# Designing a minibinder against PqqD

The target is the bacterial pyrroloquinoline quinone biosynthesis protein PqqD.

Target sequence: MLKSGQAFLQQRFRKDPDFVYRRIAQECLVVPIRHQVGDLNYIYVLNPVADRIWELLDGQNTVQEIRDRLLAEFKATAQEVEQDLREFLEQLVEIGGIKEA

Starting binder sequence: NLENNLTVLGKLLASISDDMSYEEIVEKVKEFREEQEKKGILSKEEIARQSAYVMVAAEYRFRGTPEAEEAEKEVDELEKEILELRAQ

Computed backbone of the complex, before any changes:
Amino acid sequence: MLKSGQAFLQQRFRKDPDFVYRRIAQECLVVPIRHQVGDLNYIYVLNPVADRIWELLDGQNTVQEIRDRLLAEFKATAQEVEQDLREFLEQLVEIGGIKEA
Amino acid sequence: NLENNLTVLGKLLASISDDMSYEEIVEKVKEFREEQEKKGILSKEEIARQSAYVMVAAEYRFRGTPEAEEAEKEVDELEKEILELRAQ
């Protein structure tokens, strides 16, 4: 469950081991390999920012640390990164792709 | 400006049901490729990309079987096709 404000920035998330990462033709895919709550029989294509976020969701990085890495690597404001990060993490929680660590 | 970071894949993948056999999936991909090549709306690269995504799904669905090995080979061939089309 995503928290609000500063508490959100201190959360850590880990990937669900039943969501596997596959690279094809320089595209990054996340493939759910068994049914879970909110089962969606889809393959998710990650754009470059999402690919980087997925990599950084290692159970150790806080949301704030992920944000700071993204600000250093992409042209975006802090507000844009925080909003997009929140939206993406909400999507991943909804499909069961990540859990709070 | 960050765009949507998670994309659900297109019409072909959505047309594959959980109860299809491997052979039915392969036939769906073949039909899709033939239909889209006639329409000319999707690029050859996009047709190959959507085909590859479905064959990846088949590879994992049928994992541990000879069909999954066939799917893996088809994914590899589609990947080569995609990369060749980009190089043009």

Nothing here was measured in a lab: every structure and every effect on binding is a computed prediction.

## The binder's strand and helical face

How does E3N/L6M/R49N/E79V alter the interaction? In the binder, E3 has no steady contact, L6 lies against target Y44, F88 and Q91, R49 forms a salt bridge with target E27, and E79 rests on target I24 and A25, hydrogen bonding to the A25 backbone.

The predicted interaction is greatly diminished, and the mutant has no reliable placement on the target. Losing two polar links together may be responsible, but no swap can be singled out.

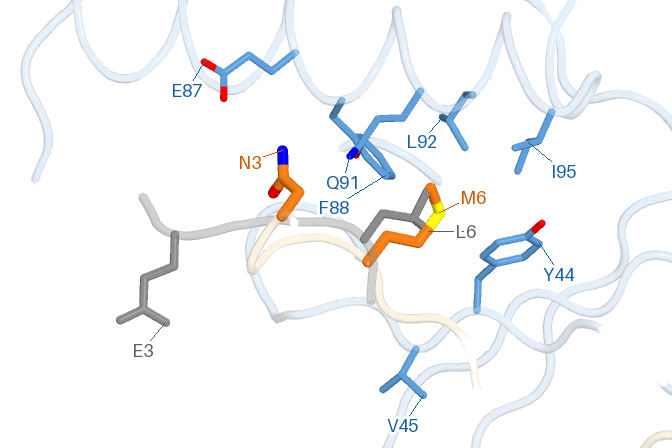
L6M and E3N near target Y44, F88 and Q91, with old side chains in gray, new ones in orange and target residues in blue. Each close-up shows one of several predicted models, with close polar atoms joined by dashes; the text counts only contacts that most of the models share.

Should I expect D18N/Y53I/V56Q/E59T to boost binding? Binder D18 grazes target H35 and N41, while Y53 hydrogen bonds to target E27 and covers L29 and V45. Binder V56 meets target I24 and I43, and E59 pairs with target R22.

No, expect a steep decline, with no dependable bound structure. Putting polar glutamine into a greasy patch is one possible cause among the four changes.

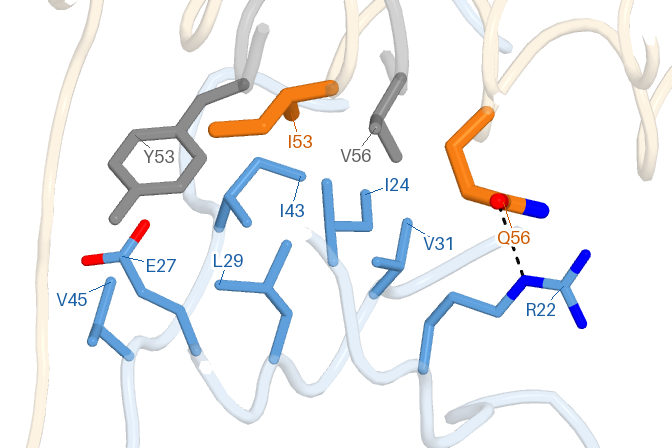
Y53I and V56Q with target I24, E27, L29, I43 and V45.

Where does N4T/L6N/V56A/L83Y stand relative to the parent sequence, the best design so far? Binder N4 makes a backbone hydrogen bond to target N47, L6 and V56 fill their hydrophobic patches, and L83 touches target A25.

It falls behind in predicted binding. The binder shifts, its T4 and N6 hold no steady contact, and its A56 only brushes target I24. Binder Y83 reaches target A25 and Q26, but binder E79 slips off I24. Reduced hydrophobic burial probably contributes.

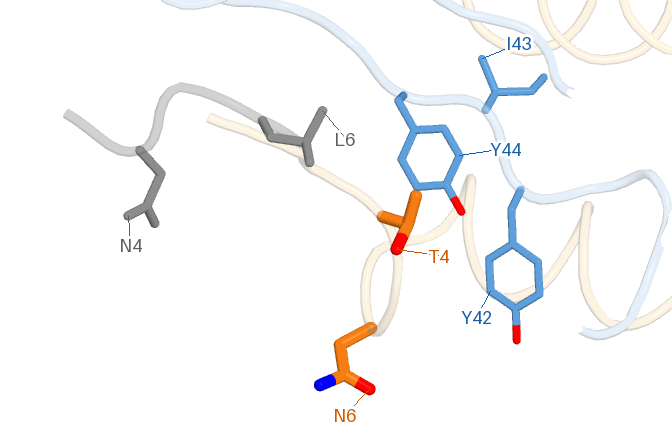
L6N and N4T by target Y42, I43 and Y44, with the old binder laid onto the new pose.

What does E59Y, which replaces the binder's salt bridge partner for target R22, do to the interaction?

It leaves the predicted interaction about the same. The tyrosine hardly reaches target R22, but binder E72 takes over the salt bridge, which may make up for the loss.

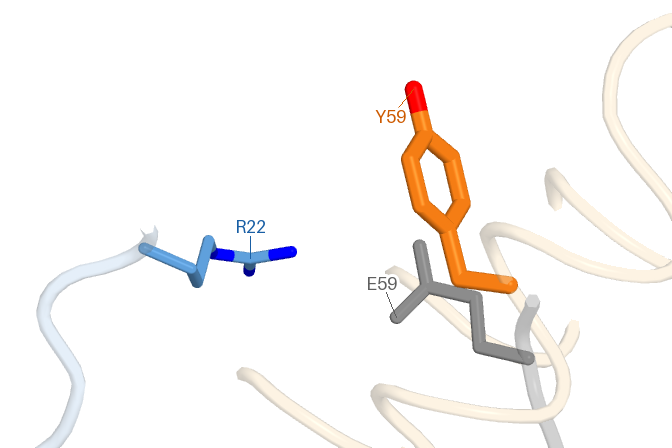
E59Y beside target R22.

Is E79P likely to boost binding? Binder E79 sits in a helix, against target I24 and A25, and hydrogen bonds to the A25 backbone.

No, a sharp decline is predicted, and the model cannot dock the mutant with confidence. Proline cannot make that side-chain hydrogen bond and tends to distort helices, so either effect could explain it.

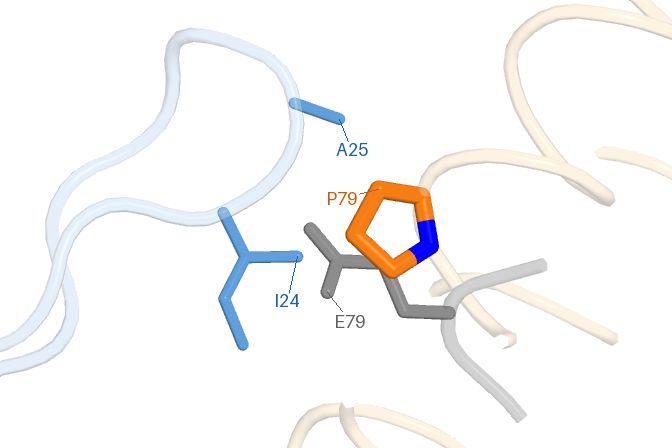
E79P next to target I24 and A25.

## The binder's N-terminal segment and nearby helices

How does E3D/N5F/A57N/Y60L compare with the parent sequence? Binder E3 has no steady partner, and N5 hydrogen bonds to target N47 while touching A50 and F88. Binder A57 skims target I43, and Y60 covers target V20, V31 and I33.

The two are about level in predicted binding. Binder F5 nestles against target L46, F88 and Q91, and L60 keeps the tyrosine's partners. Binder D3 stays free, N57 grazes target N41, and D18 gains a hydrogen bond to target H35. Gains and losses may cancel.

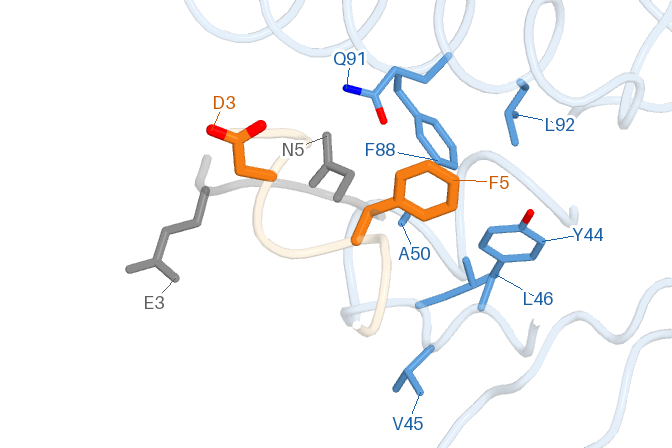
N5F and E3D near target L46, A50, F88 and Q91.

How does N5D alone, at the binder asparagine that contacts target N47, A50 and F88, affect the interaction?

The modelled interaction is essentially unaltered. The aspartate makes only glancing contact with target V45 and N47, suggesting that the asparagine's contacts contribute little.

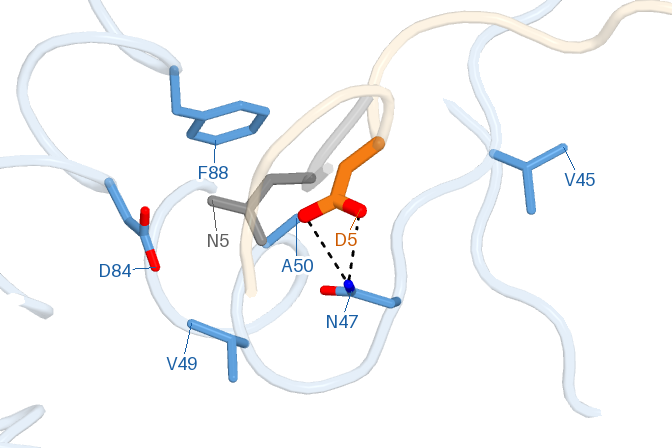
N5D among target V45, N47, A50 and F88.

Should I expect a boost from N1H/L9F/R49E/L83Y? Binder N1 has no steady contact, L9 leans on target V45, R49 pairs with target E27, and L83 touches target A25.

No, expect a decline. Binder H1 and F9 make only faint contacts, while Y83 meets target A25 and Q26. Binder E3 gains a backbone hydrogen bond to target N47, but E49 finds no partner and Y53 loses its bond to target E27. Charge reversal near that glutamate is a plausible, unisolated cause.

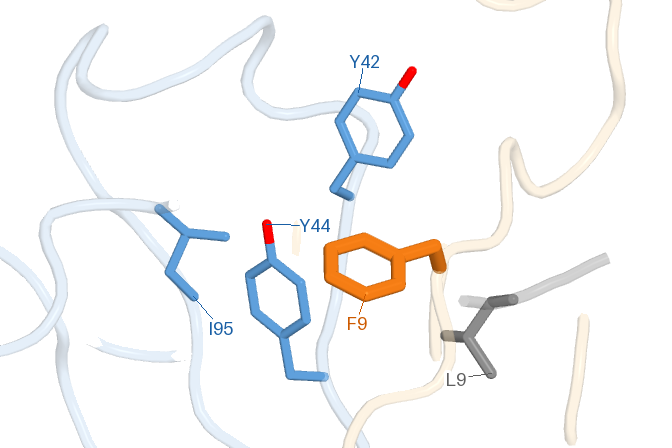
L9F near target Y42 and Y44, with the old binder overlaid on the new pose.

Where does L13I stand, given that binder L13 rests against target Y42 and I43?

It is level with the parent sequence in predicted binding. Isoleucine keeps only the contact with target I43, so a similar hydrophobic side chain seems sufficient.

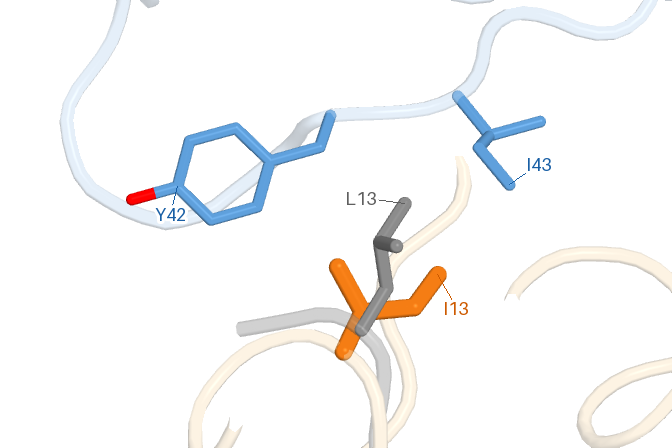
L13I with target Y42 and I43, the old binder superimposed on the new pose.

How does N5F/L6I/L9G/E72Q change the interaction? Binder N5 contacts target N47, A50 and F88, L6 lies on target Y44, F88 and Q91, and L9 touches target V45. Binder E72 has no steady contact.

The predicted interaction is enhanced, and this mutant becomes the parent sequence. Binder F5 lies against target D84 and F88, and I6 against target Y44 and F88. The backbones of binder F5 and G9 hydrogen bond to those of target N47 and I43, respectively. Binder Q72 stays free, Y60 gains a hydrogen bond to target R22, and V75 meets target I24. Closer backbone pairing may explain the gain, though no single swap can take the credit.

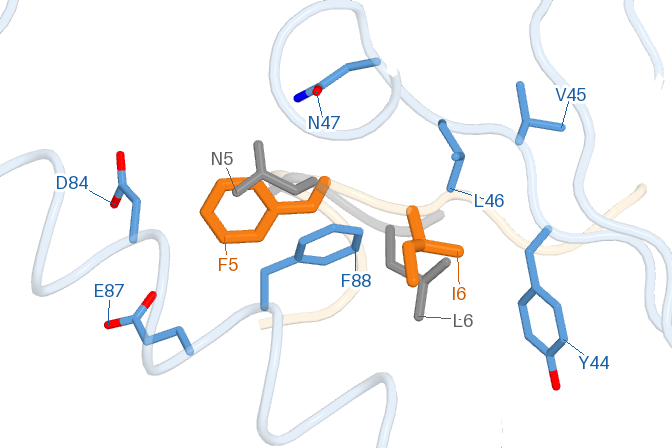
N5F and L6I against target Y44, N47, D84 and F88.

Will L2Q/F5I/Y53N/V56L boost binding? Binder L2 touches target Q91, and F5 contacts target N47, D84 and F88. Binder Y53 engages target E27, L29 and V45, and V56 sits on target I24, V31 and I43.

No, expect a large decline. Binder Q2 skims target D84 and E87, I5 keeps only target F88, N53 touches target I43, and L56 trades I43 for target R22. Binder V8 also leaves target Y44, and Y60 loses its bond to target R22. Stripping hydrophobic surface from positions 5 and 53 together may be the cost.

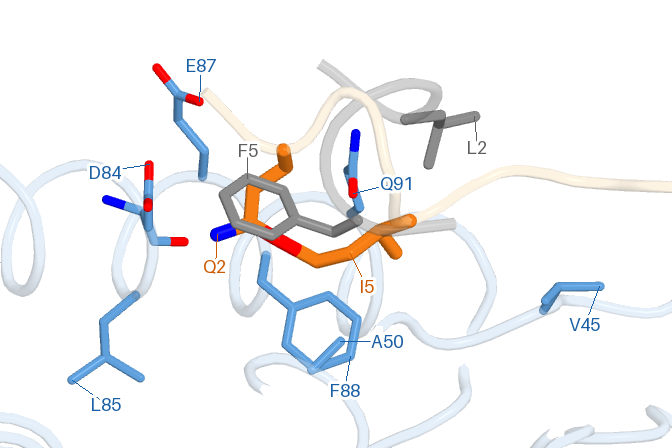
F5I and L2Q near target D84, E87, F88 and Q91.

Where does N4P/F5P/A57Y/Y60F rank? Binder N4 and F5 both make backbone hydrogen bonds to target N47, and A57 brushes target L40 and I43. Binder Y60 covers target V20, R22, V31 and I33, hydrogen bonding to R22.

It trails the parent sequence in predicted binding. Both bonds to target N47 vanish, although binder P5 still touches target F88. Binder Y57 makes little contact, and F60 cannot hydrogen bond to target R22. Binder V8 and G9 also lose their hold on the target strand. Prolines lack a backbone NH and may disrupt that pairing.

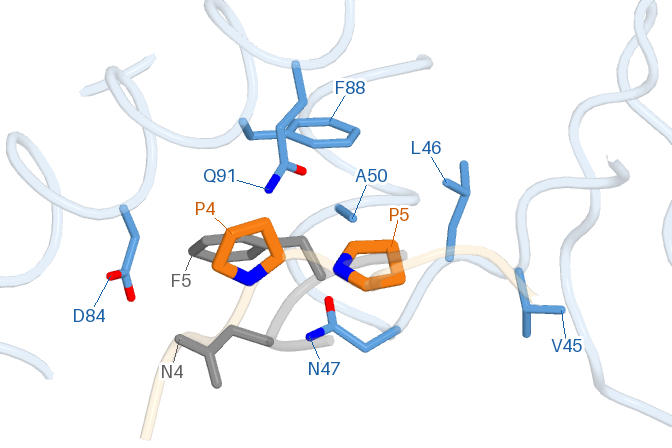
F5P and N4P by target N47, D84 and F88.

## Around the target's strands and loops

What does R86I do to the interaction, given that binder R86 hydrogen bonds to the backbone of target A25?

The predicted interaction is about unchanged. Isoleucine only grazes target A25 and Q26, and binder V56 and V75 leave target I24. Binder R49 picks up a bond to the A25 backbone, perhaps compensating.

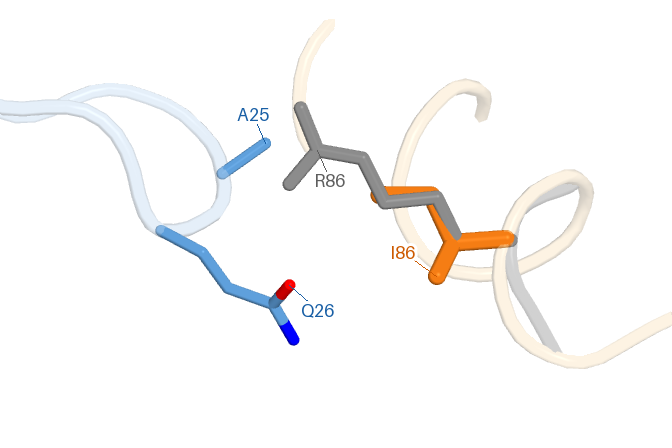
R86I near target A25 and Q26, with the old binder laid onto the new pose.

Should I expect Y53I on its own to boost binding? Binder Y53 hydrogen bonds to target E27 and lies over L29 and V45.

Yes, a boost is predicted, and this mutant becomes the parent sequence. The binder shifts, with I53 settling against target L29, V31 and I43. Binder F5 gains target Y44, L46 and Q91 while leaving D84, and the backbone bonds from binder N4 and F5 to target N47 disappear. A compact, branched side chain probably fits this hydrophobic patch better. The same swap appeared in D18N/Y53I/V56Q/E59T, where its companions or the earlier background may have masked the benefit.

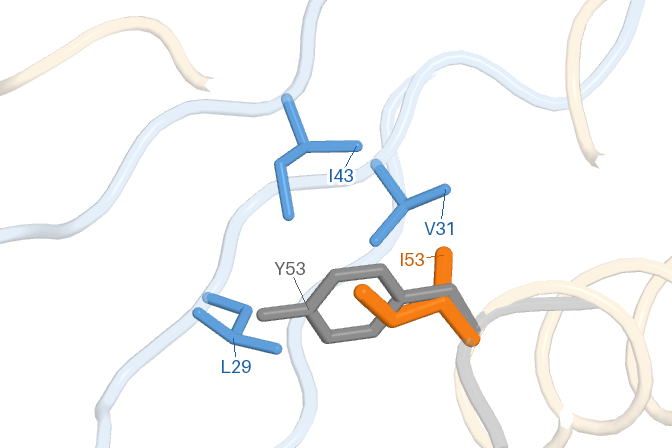
Y53I against target L29, V31 and I43, with the old binder overlaid on the new pose.

How does G9R compare with the parent sequence, in which binder G9 only brushes target N41?

It comes out behind in predicted binding, even though the arginine lies against target Y42 and binder D18 gains a hydrogen bond to target H35. These contacts do not explain the drop, though glycine's flexibility may suit this stretch.

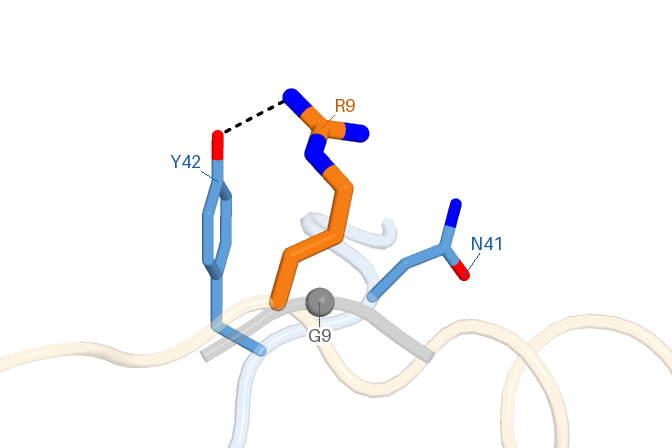
G9R beside target N41 and Y42.

How does A57Y alter the interaction, now that binder A57 sits against target I33?

The predicted interaction is greatly diminished, and the tyrosine finds no steady partner. Binder L13 and V56 gain contacts with target I43 and I24, respectively, but F5 leaves target L46, and G10 and I16 lose backbone hydrogen bonds to target N41 and H35. The ring is probably too bulky for this close approach.

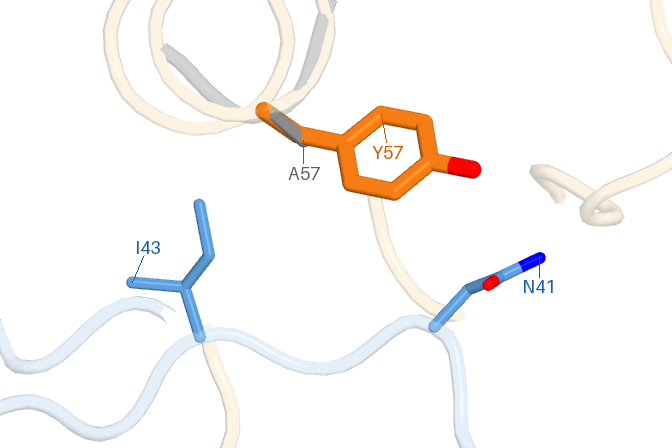
A57Y near target N41 and I43, with the old binder superimposed on the new pose.

Is Q72L likely to boost binding? Binder Q72 makes only marginal contact with target R22.

No, expect a decline. Leucine is just as distant from target R22, and binder R61 loses its contact with target I33. The local contacts offer no clear explanation.

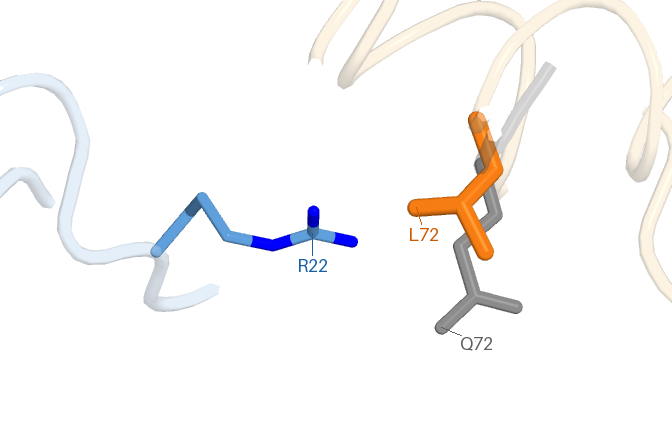
Q72L beside target R22.

## What PqqD wants from a binder

The best design carries N5F/L6I/L9G/Y53I/E72Q. Its predicted binding is far better than the starting binder's, and its interface is modelled with confidence.

Final binder sequence: NLENFITVGGKLLASISDDMSYEEIVEKVKEFREEQEKKGILSKEEIARQSAIVMVAAEYRFRGTPEAEEAQKEVDELEKEILELRAQ

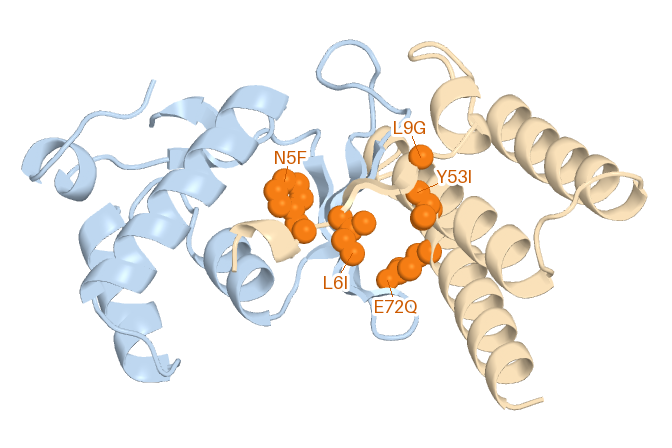
The whole final complex, with the target in pale blue, the binder in pale orange and side chains that differ from the start as orange spheres.

The predictions favor a binder strand paired with the target's, with the backbones of binder I6, V8 and G10 bonding to target V45, I43 and N41. Beside it, binder F5 lays an aromatic ring against target Y44, L46, F88 and Q91, though that swap helped only in one combination. Glycine is preferred to arginine at binder position 9.

On the helical face, the predictions favor compact hydrophobic side chains: binder I53 on target L29, V31 and I43, and a small A57 against target I33. Polar contacts surround them, with binder R49 pairing with target E27, E79 bonding to the backbone of target A25, and A14, I16 and D18 holding the loop at target H35. Binder positions 13, 59 and 86 each tolerated a swap in earlier backgrounds, the latter two as another residue took over the polar contact.

The predictions argue against proline at binder position 79, tyrosine at 57 and leucine at 72. Less certainly, because these came in groups, they disfavor prolines at 4 and 5, polar residues at 6, 53 and 56, and removing the positive charge at 49.